The target was the phage gp6-like head-tail connector protein from Eubacteriales: MRISELEGAYIANYLKLDEPDETVMDELQAMLDAAVSFASGYTGLTESELEEIPEMTIAVLTIIGDMHDNRQFQLDRSAAINRTADMILSMHSVNLI

The starting design was an antibody Fv, numbered sequentially along each chain: VH: EVQLQQSGPELVKPGASVKMSCKASGYTFTDYSMHWVKQKPGQGLEWIGYISPLYDTTKYNEKFKGKATLTSDKSSSTAYMELSSLTSEDSAVYYCARGTSMDYWGQGTLVTVSA VL: DIVMTQSPATLSVTPGDRVSLSCRASQSVSKYLHWYRQKSHESPRLLIKYASIRDSGIPSRFSGSGSGSDFTLSINSVEPEDVGVYYCQNHHGGRSTFGSGTKLEIK

In silico complex, binder last:
């Protein structure tokens, strides 16, 4: 499954949400958009280029998980990126950071 | 290989109902939404709605609320659409299509409403 | 609801021509725009997803561009098998809307 194929129901299941309604599904779509934008900015890759990287799906899902957890009021320290997502993004980054 | 196999053509009378099926194979049925699309002869495509089989959640085009009912059966990997109170305006080909990007389409089900 | 306006309605071309098909949304749909081709008596086929991503198996002569409300499908060198009707489609707030279509014909 590629990042372009991710849908709210799949994401809700990944997050282990119970009985997500239409509103939750729309919020998950917004989180997906933000996570893809973050991955694009981090790596310097376009979304088309991200699409071609199979492991990018896990990185994006992990970022969504962090966004979801932070919205549940765990704002301890800086919003550090998950180690697995950071590793995947770093491996594919064309940015000089 | 991903396939969507739709039920055969239907010839029905005004006022009746019809229920058609879309059997999915070659992928995990609950991972993707199933969309339904109407096409009247010689006309364009019109989105009806979708069902997410994992949670049985649906969303409908307002034009089709009360006309179309979307259901699914996870055990048979089959999506269904029922059209009620049929009129001649319901005569069309009806497609099922997988996912938000509609990357795979069924072959279509022809519904003909004739007095 | 979002209105999708496609132009031109019909396009008659010679094989080898470069063509551009326009799709305009009545409000911004960001990148949530897909392009399909429907050949006579066939189901639609996805060509381009999310404005610019070619679907698997789509020839490189097809490309998509645009964002927000103005989108273009380009065919670099039209082939006879490209005859059909081209639809754009958006999804916004979980809802979808198709454009009216552009018919591509060979002279």
């Amino acid at each position: 499954m590629r990042i372009s194929e991710l849908e709210g129901a799949y994401i809700a299941n990944y997050l282990k949400l119970d009985e997500p309604d239409e509103t939750v599904m729309d919020e998950l779509q917004a989180m997906l958009d933000a996570a893809v934008s973050f991955a694009s900015g981090y790596t310097g890759l376009t979304e088309s280029e991200l699409e071609e990287i199979p492991e990018m799906t896990i990185a994006v899902l992990t970022i969504i998980g962090d966004m979801h957890d932070n919205r549940q009021f765990q704002l301890d320290r800086s919003a550090a990126i998950n180690r697995t997502a950071d590793m995947i993004l770093s491996m594919h980054s064309v940015n000089l950071i | 290989e991903v396939q969507l196999q739709q039920s055969g053509p239907e010839l029905v009378k005004p006022g009746a109902s019809v229920k058609m099926s879309c059997k999915a194979s070659g992928y995990t049925f609950t991972d993707y939404s199933m969309h339904w699309v109407k096409q009247k002869p010689g006309q364009g495509l019109e989105w009806i709605g979708y069902i997410s089989p994992l949670y049985d959640t649906t969303k409908y085009n307002e034009k089709f609320k009360g006309k179309a009912t979307l259901t699914s059966d996870k055990s048979s990997s089959t999506a269904y659409m029922e059209l009620s109170s049929l009129t001649s305006e319901d005569s069309a080909v009806y497609y099922c299509a997988r996912g938000t990007s509609m990357d795979y389409w069924g072959q279509g089900t022809l519904v003909t409403v004739s007095a | 609801d979002i209105v999708m306006t496609q132009s031109p309605a019909t396009l008659s071309v010679t094989p080898g021509d470069r063509v551009s098909l326009s799709c305009r949304a009545s409000q911004s749909v960001s990148k949530y725009l897909h392009w399909y081709r429907q050949k006579s008596h066939e189901s639609p086929r996805l060509l381009i997803k999310y404005a610019s991503i070619r679907d698997s198996g789509i020839p490189s002569r097809f490309s998509g561009s645009g964002s927000g409300s103005d989108f273009t499908l380009s065919i670099n060198s039209v082939e006879p098998e490209d005859v059909g009707v081209y639809y754009c489609q958006n999804h916004h707030g979980g809802r979808s809307t198709f454009g009216s279509g552009t018919k591509l014909e060979i002279k």

All structures and effects on binding were computed predictions, and none was measured.

The first candidate combined heavy S33->P in CDR-H1 with heavy K59->H in CDR-H2, and the predicted verdict for binding was a large impairment relative to the starting design. Heavy S33 had hydrogen-bonded to target E7 through both its backbone and its side chain, while heavy K59 had formed a salt bridge with target E22. The variant could not be placed reliably on the target. Proline has neither a hydroxyl nor a backbone NH, and histidine is shorter than lysine and mostly uncharged, so either swap could have deprived a target glutamate of its partner. The starting design remained the running best.

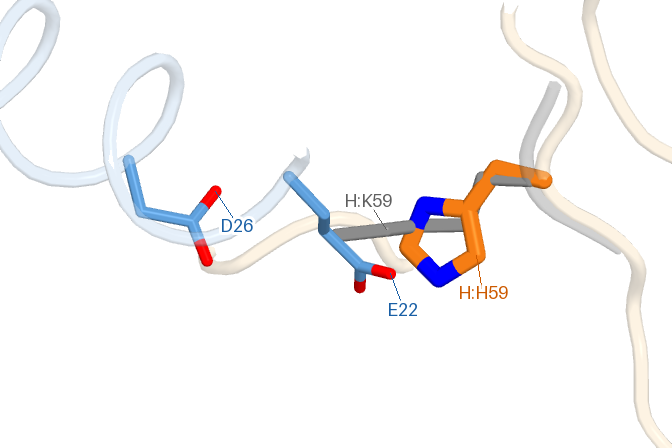
Heavy K59->H is shown laid onto the earlier design's pose, with the old side chain in gray, the new one in orange, and target E22 and D26 in blue. Only one of the repeated predictions is pictured each time, with dashes for its possible hydrogen bonds; the text goes by what most predictions agree on, which may be fewer bonds.

The variant carrying heavy L54->F in CDR-H2 and heavy R98->K in CDR-H3 was predicted to bind the target far worse than the running best. Heavy L54 had rested against target N13, and heavy R98 had formed a salt bridge with target E5. No dependable binding geometry emerged after the swaps. The phenyl ring may have been too bulky, or lysine may have lacked the reach and hydrogen-bonding geometry of arginine, but the two effects could not be separated. Neither swap was kept.

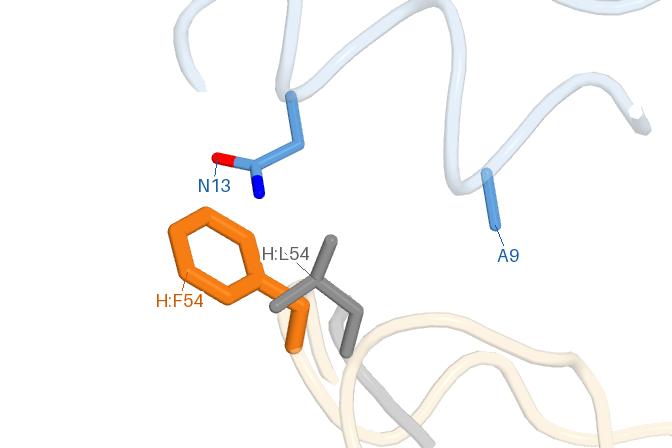
Heavy L54->F is shown with target A9 and N13.

The computed outcome of heavy G99->N, in CDR-H3, for engagement of the target was essentially no change. The glycine had only grazed target E7, whereas the asparagine lay against it. The position evidently had room for a side chain, but the amide formed no hydrogen bond with the target, which may explain why the closer contact added little. The running best retained glycine.

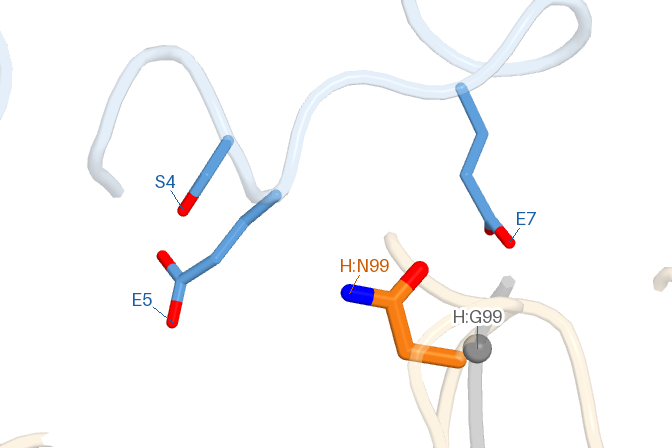
Heavy G99->N is shown with target S4, E5 and E7.

When heavy S52->D in CDR-H2 and light Y50->T in CDR-L2 were introduced together, the modelled verdict for binding was a severe impairment. Heavy S52 had made only marginal contact with target A9, while light Y50 had leaned on target S4 and hydrogen-bonded to its backbone. The candidate's position on the target was too uncertain for new contacts to be assigned. Threonine was probably too short to stand in for tyrosine, and aspartate brought negative charge toward an already acidic surface. Either could have been responsible, and both were discarded.

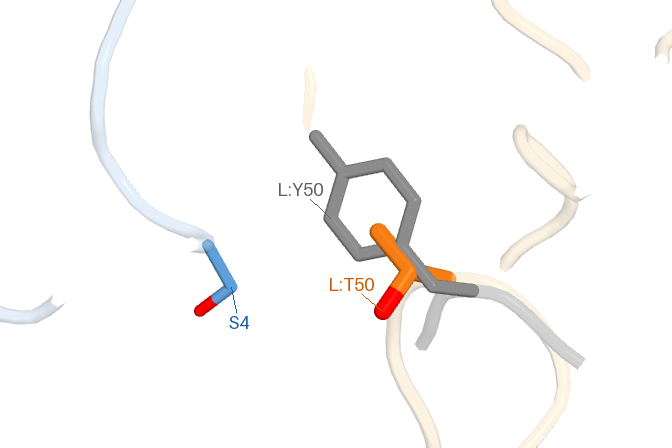
Light Y50->T is shown with target S4.

The candidate with heavy Y32->R in CDR-H1 and light Y32->L in CDR-L1 was expected to bind the target worse than the running best. Heavy Y32 had sat against target M1 and E5, and light Y32 had hydrogen-bonded to target D33. After the swaps, the antibody docked differently. Heavy R32 lay against target E22, T23 and D26, forming salt bridges with the acidic residues among them, and light L32 touched target E7. These salt bridges therefore belonged to a different arrangement and were no addition to the original interface. The swaps were not carried forward.

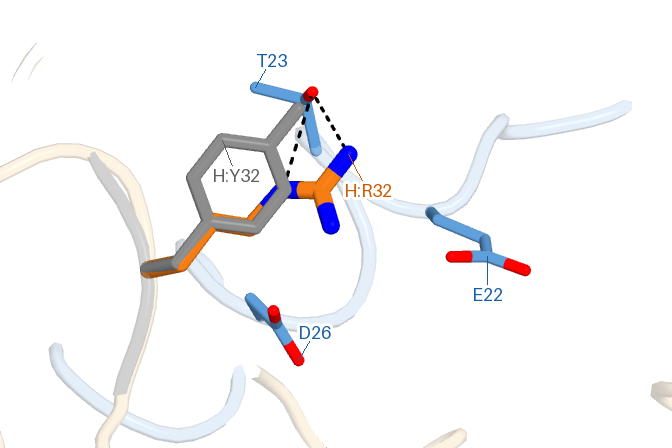
Heavy Y32->R is shown with target E22, T23 and D26, with the old binder laid onto the new pose.

The predicted outcome of heavy Y55->R, in CDR-H2, was a large loss of engagement. The tyrosine had nestled among target A9, A12, P20 and M25 and hydrogen-bonded to the backbone of target N13. With arginine in its place, no credible complex was obtained. Because this swap was made alone, the loss could be assigned to it, most plausibly because a charged group was poorly suited to a patch of nonpolar side chains. Tyrosine was retained.

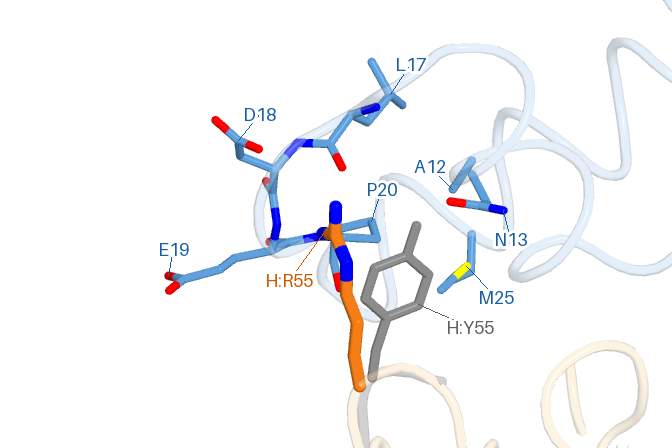
Heavy Y55->R is shown laid onto the earlier design's pose, among target residues including A12, N13, P20 and M25.

With heavy T100->K introduced in CDR-H3, the computed verdict for binding was an improvement. The threonine had hydrogen-bonded to target E7 through both backbone and side chain. Lysine kept the backbone bond, lay along target E7, and reached further to form hydrogen bonds with target Q29 and the backbone of target L6. Its length and terminal amine apparently more than compensated for the lost side-chain bond to target E7 and for a lost contact between light I53 and target E51. This candidate became the running best.

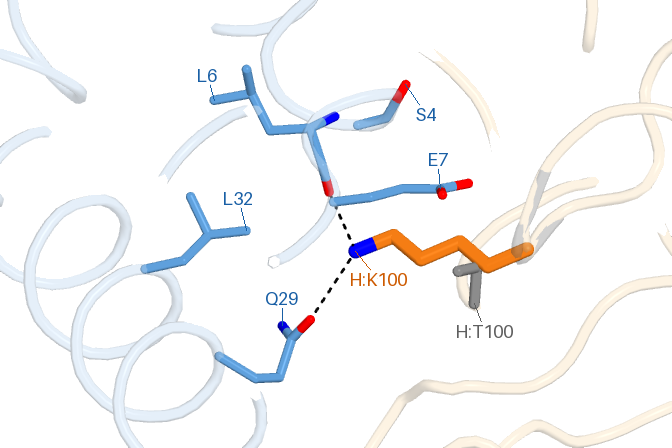
Heavy T100->K is shown with target S4, L6, E7, Q29 and L32.

The heavy Y55->L variant, built on that design, was predicted to bind the target about as well as the running best. Leucine preserved contact with target A9 and P20 but gave up target A12 and M25, along with the hydrogen bond to the backbone of target N13. Elsewhere, heavy K59 no longer pressed against target E22, nor light K31 against target E47. The contacts did not explain why these losses cost so little, although the contrast with arginine suggested that an uncharged, hydrophobic side chain suited the patch better. The swap was not adopted.

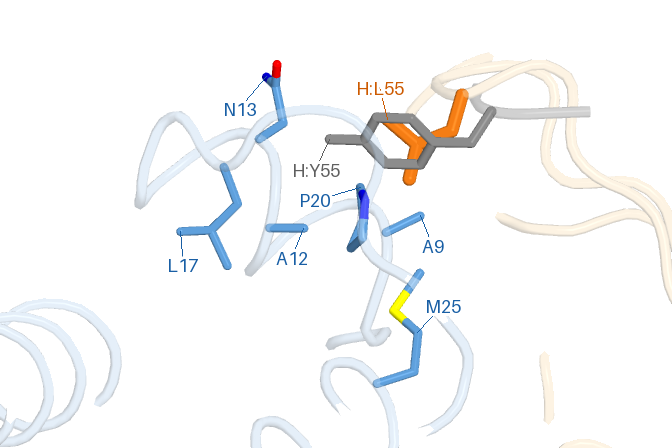
Heavy Y55->L is shown with target A9, A12, N13, L17, P20 and M25.

The modelled outcome of heavy S52->N in CDR-H2 together with light Y32->K in CDR-L1 was improved engagement of the target. Where the serine had merely brushed target A9, heavy N52 settled against it and hydrogen-bonded to target E22. Heavy Y50 and heavy T57 also gained hydrogen bonds to that glutamate, while heavy K59 lost its salt bridge to it. Light K32 replaced the tyrosine's hydrogen bond and packing at target D33 with a salt bridge, and neighbouring light K31 lost its hold on target E47. The gain may have come from the neutral donors gathered around target E22, from the new charge pair, or from both. The two swaps entered the running best.

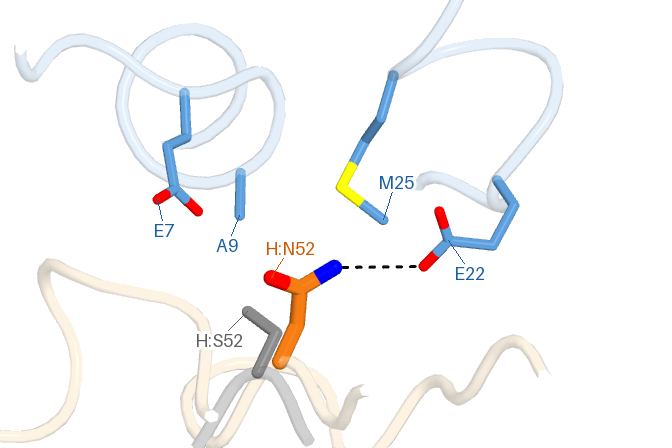
Heavy S52->N is shown with target E7, A9, E22 and M25.

When heavy K59->R in CDR-H2 and light G93->K in CDR-L3 were added, the predicted verdict for binding was an improvement. In the running best, heavy K59 had formed a salt bridge with target D26, and arginine maintained it. Light G93 had made no consistent contact with the target, and the lysine only just reached target D26. These small differences did not clearly account for the result. Arginine may have paired more favorably with the carboxylate, or the added positive charge may have complemented the acidic surface. Both swaps were carried forward in the new running best.

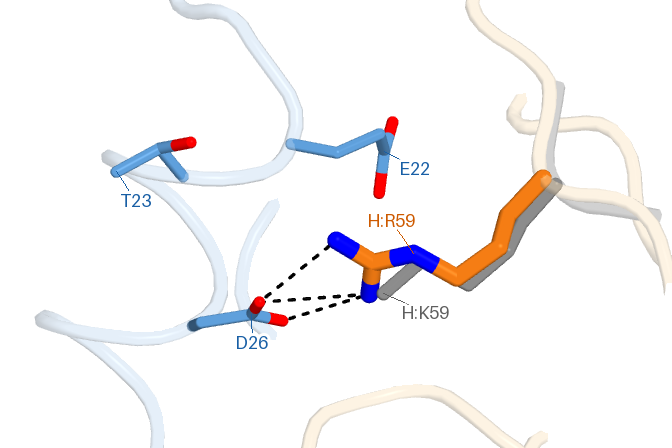
Heavy K59->R is shown with target E22, T23 and D26.

The light S52->D variant, altered in CDR-L2, was computed to bind the target about the same as the running best. Neither the serine nor the aspartate made a persistent contact with the target. The position probably lay far enough from the interface for a negative charge to matter little, and serine was kept.

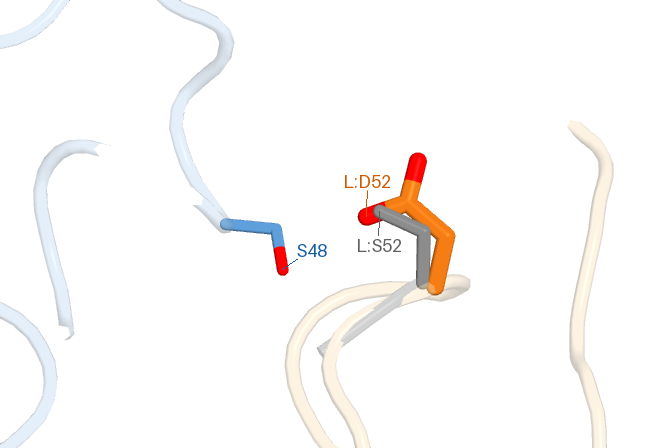
Light S52->D is shown with target S48.

The expected outcome of heavy Y55->I for engagement of the target was a loss. Isoleucine touched target A9 and P20 but lacked the tyrosine's contacts with target A12 and M25 and its bond to the backbone of target N13. The surrounding interface also shifted. Heavy Y50 lost its hydrogen bond to target E22, and heavy D31 and Y32 parted from target Y10 and M1, respectively. New contacts joined heavy N52 to target E7, heavy L54 to target Y10, and heavy R59 to target E22. Leucine had kept the same local contacts without a clear penalty, so the difference may have reflected isoleucine's branching near the backbone or the swaps adopted in between. The running best was unchanged.

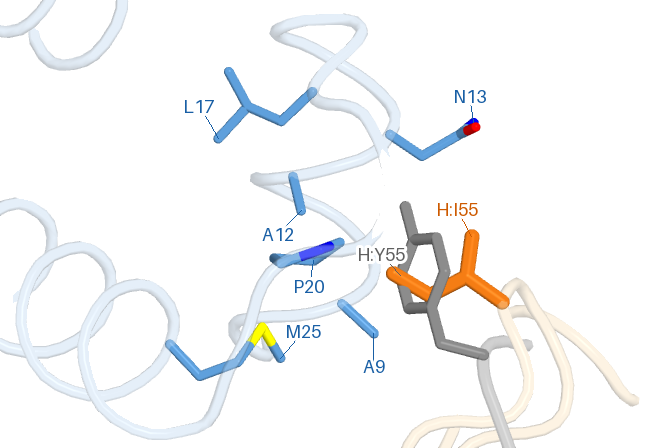
Heavy Y55->I is shown with target A9, A12, N13, L17, P20 and M25.

With heavy D31->W and heavy S33->H introduced in CDR-H1, the computed verdict for binding was a large impairment. Tryptophan lay against target M1 and Y10, as the aspartate had. Histidine kept the backbone hydrogen bond to target E7 but not the one made by the serine hydroxyl. In CDR-H2, heavy N52 lost target A9 and E22, and heavy Y55 moved from target A9 toward target L17 and E19, while heavy R59 gained a salt bridge with target E22. One or both of the larger side chains may have disturbed the fit of this adjacent loop. Neither swap was retained.

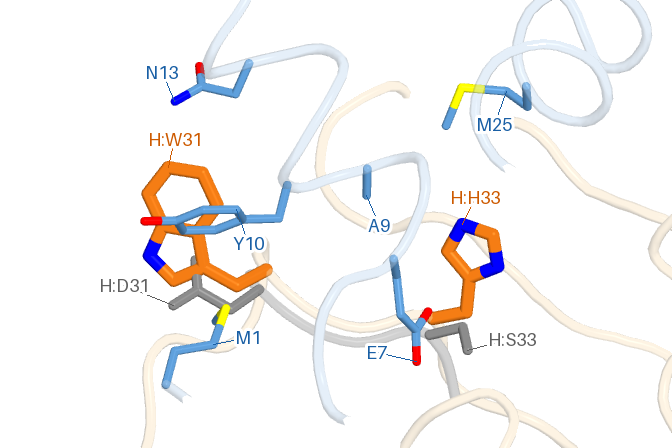
Heavy D31->W and heavy S33->H are shown with target M1, E7, A9, Y10, N13 and M25.

The candidate combining heavy Y55->M and heavy T57->V, both in CDR-H2, was predicted to bind the target far worse than the running best. Methionine contacted target A12, N13 and P20 but lost target A9 and M25 and the hydrogen bond to the target backbone. Heavy T57 had touched and hydrogen-bonded to target E22, whereas valine, similar in size but without a hydroxyl, only skimmed target P20 and M25. Heavy Y50 and N52 also lost their bonds to target E22, although heavy N52 gained one to target E7 and heavy R59 one to the backbone of target E22. Disruption of that polar network was a plausible cause, but the valine was never tested alone. Both swaps were dropped.

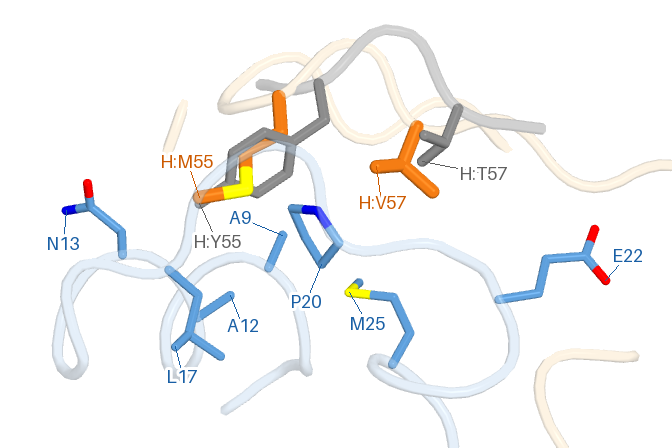
Heavy Y55->M and heavy T57->V are shown with target A9, A12, N13, L17, P20, E22 and M25.

The modelled outcome of heavy N52->E with heavy R59->K, both in CDR-H2, was a loss of engagement. The asparagine had contacted target A9 and hydrogen-bonded to target E22, whereas glutamate placed its negative charge near target E7. The salt bridge from heavy position 59 moved from target D26 to target E22, and heavy Y50 and T57 lost their hydrogen bonds to the latter. Charge repulsion and loss of the network probably contributed, though an effect of the return to lysine could not be excluded. The running best stood.

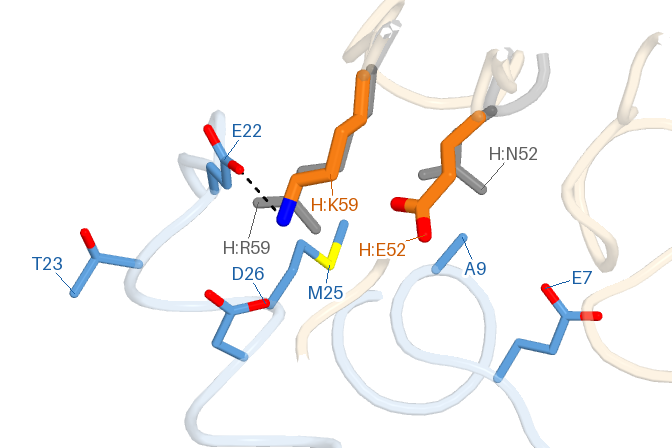
Heavy N52->E and heavy R59->K are shown with target E7, A9, E22, T23, M25 and D26.

The best design overall carried heavy S52->N, K59->R and T100->K together with light Y32->K and G93->K. Its interface was modelled with confidence, and it was predicted to bind far better than the starting design.

Its sequence was: VH: EVQLQQSGPELVKPGASVKMSCKASGYTFTDYSMHWVKQKPGQGLEWIGYINPLYDTTRYNEKFKGKATLTSDKSSSTAYMELSSLTSEDSAVYYCARGKSMDYWGQGTLVTVSA VL: DIVMTQSPATLSVTPGDRVSLSCRASQSVSKKLHWYRQKSHESPRLLIKYASIRDSGIPSRFSGSGSGSDFTLSINSVEPEDVGVYYCQNHHKGRSTFGSGTKLEIK

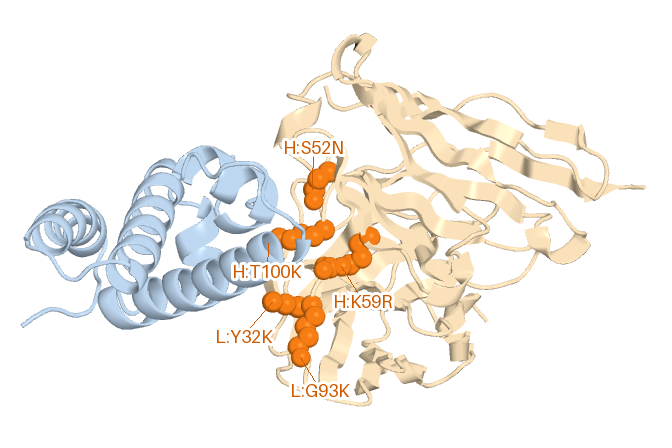
The whole final complex is shown with the target in pale blue, the binder in pale orange, and the side chains that differ from the start as orange spheres.

Taken together, the predictions favored a binder that met this acidic surface with hydrogen-bond donors and well-placed positive charges. The clearest case was lysine at heavy 100, the only swap predicted to improve binding when made alone, which reached target L6, E7 and Q29. The favored arrangement also had a small serine at heavy 33 bonding to target E7, and the neutral donors heavy Y50, N52 and T57 surrounding target E22. Salt bridges linked heavy R98 to target E5, heavy R59 to target D26, light K32 to target D33 and light framework K49 to target E51, although their separate contributions were not established. Tyrosines at heavy 32 and light 50 covered the target's N-terminal residues. Heavy 55 called for a hydrophobic side chain against target A9, A12, P20 and M25, where tyrosine gave the fullest contact and leucine was tolerated in the one setting tested.

The predictions disfavored arginine and, less strongly, isoleucine at heavy 55. On the weaker evidence of paired swaps, they also argued against acidic residues at heavy 52, proline or histidine at heavy 33, added bulk at heavy 31 or 54, and removal of the hydroxyl at heavy 57. New salt bridges brought no net predicted benefit when they came with a different docking or with the loss of hydrogen bonds around target E22.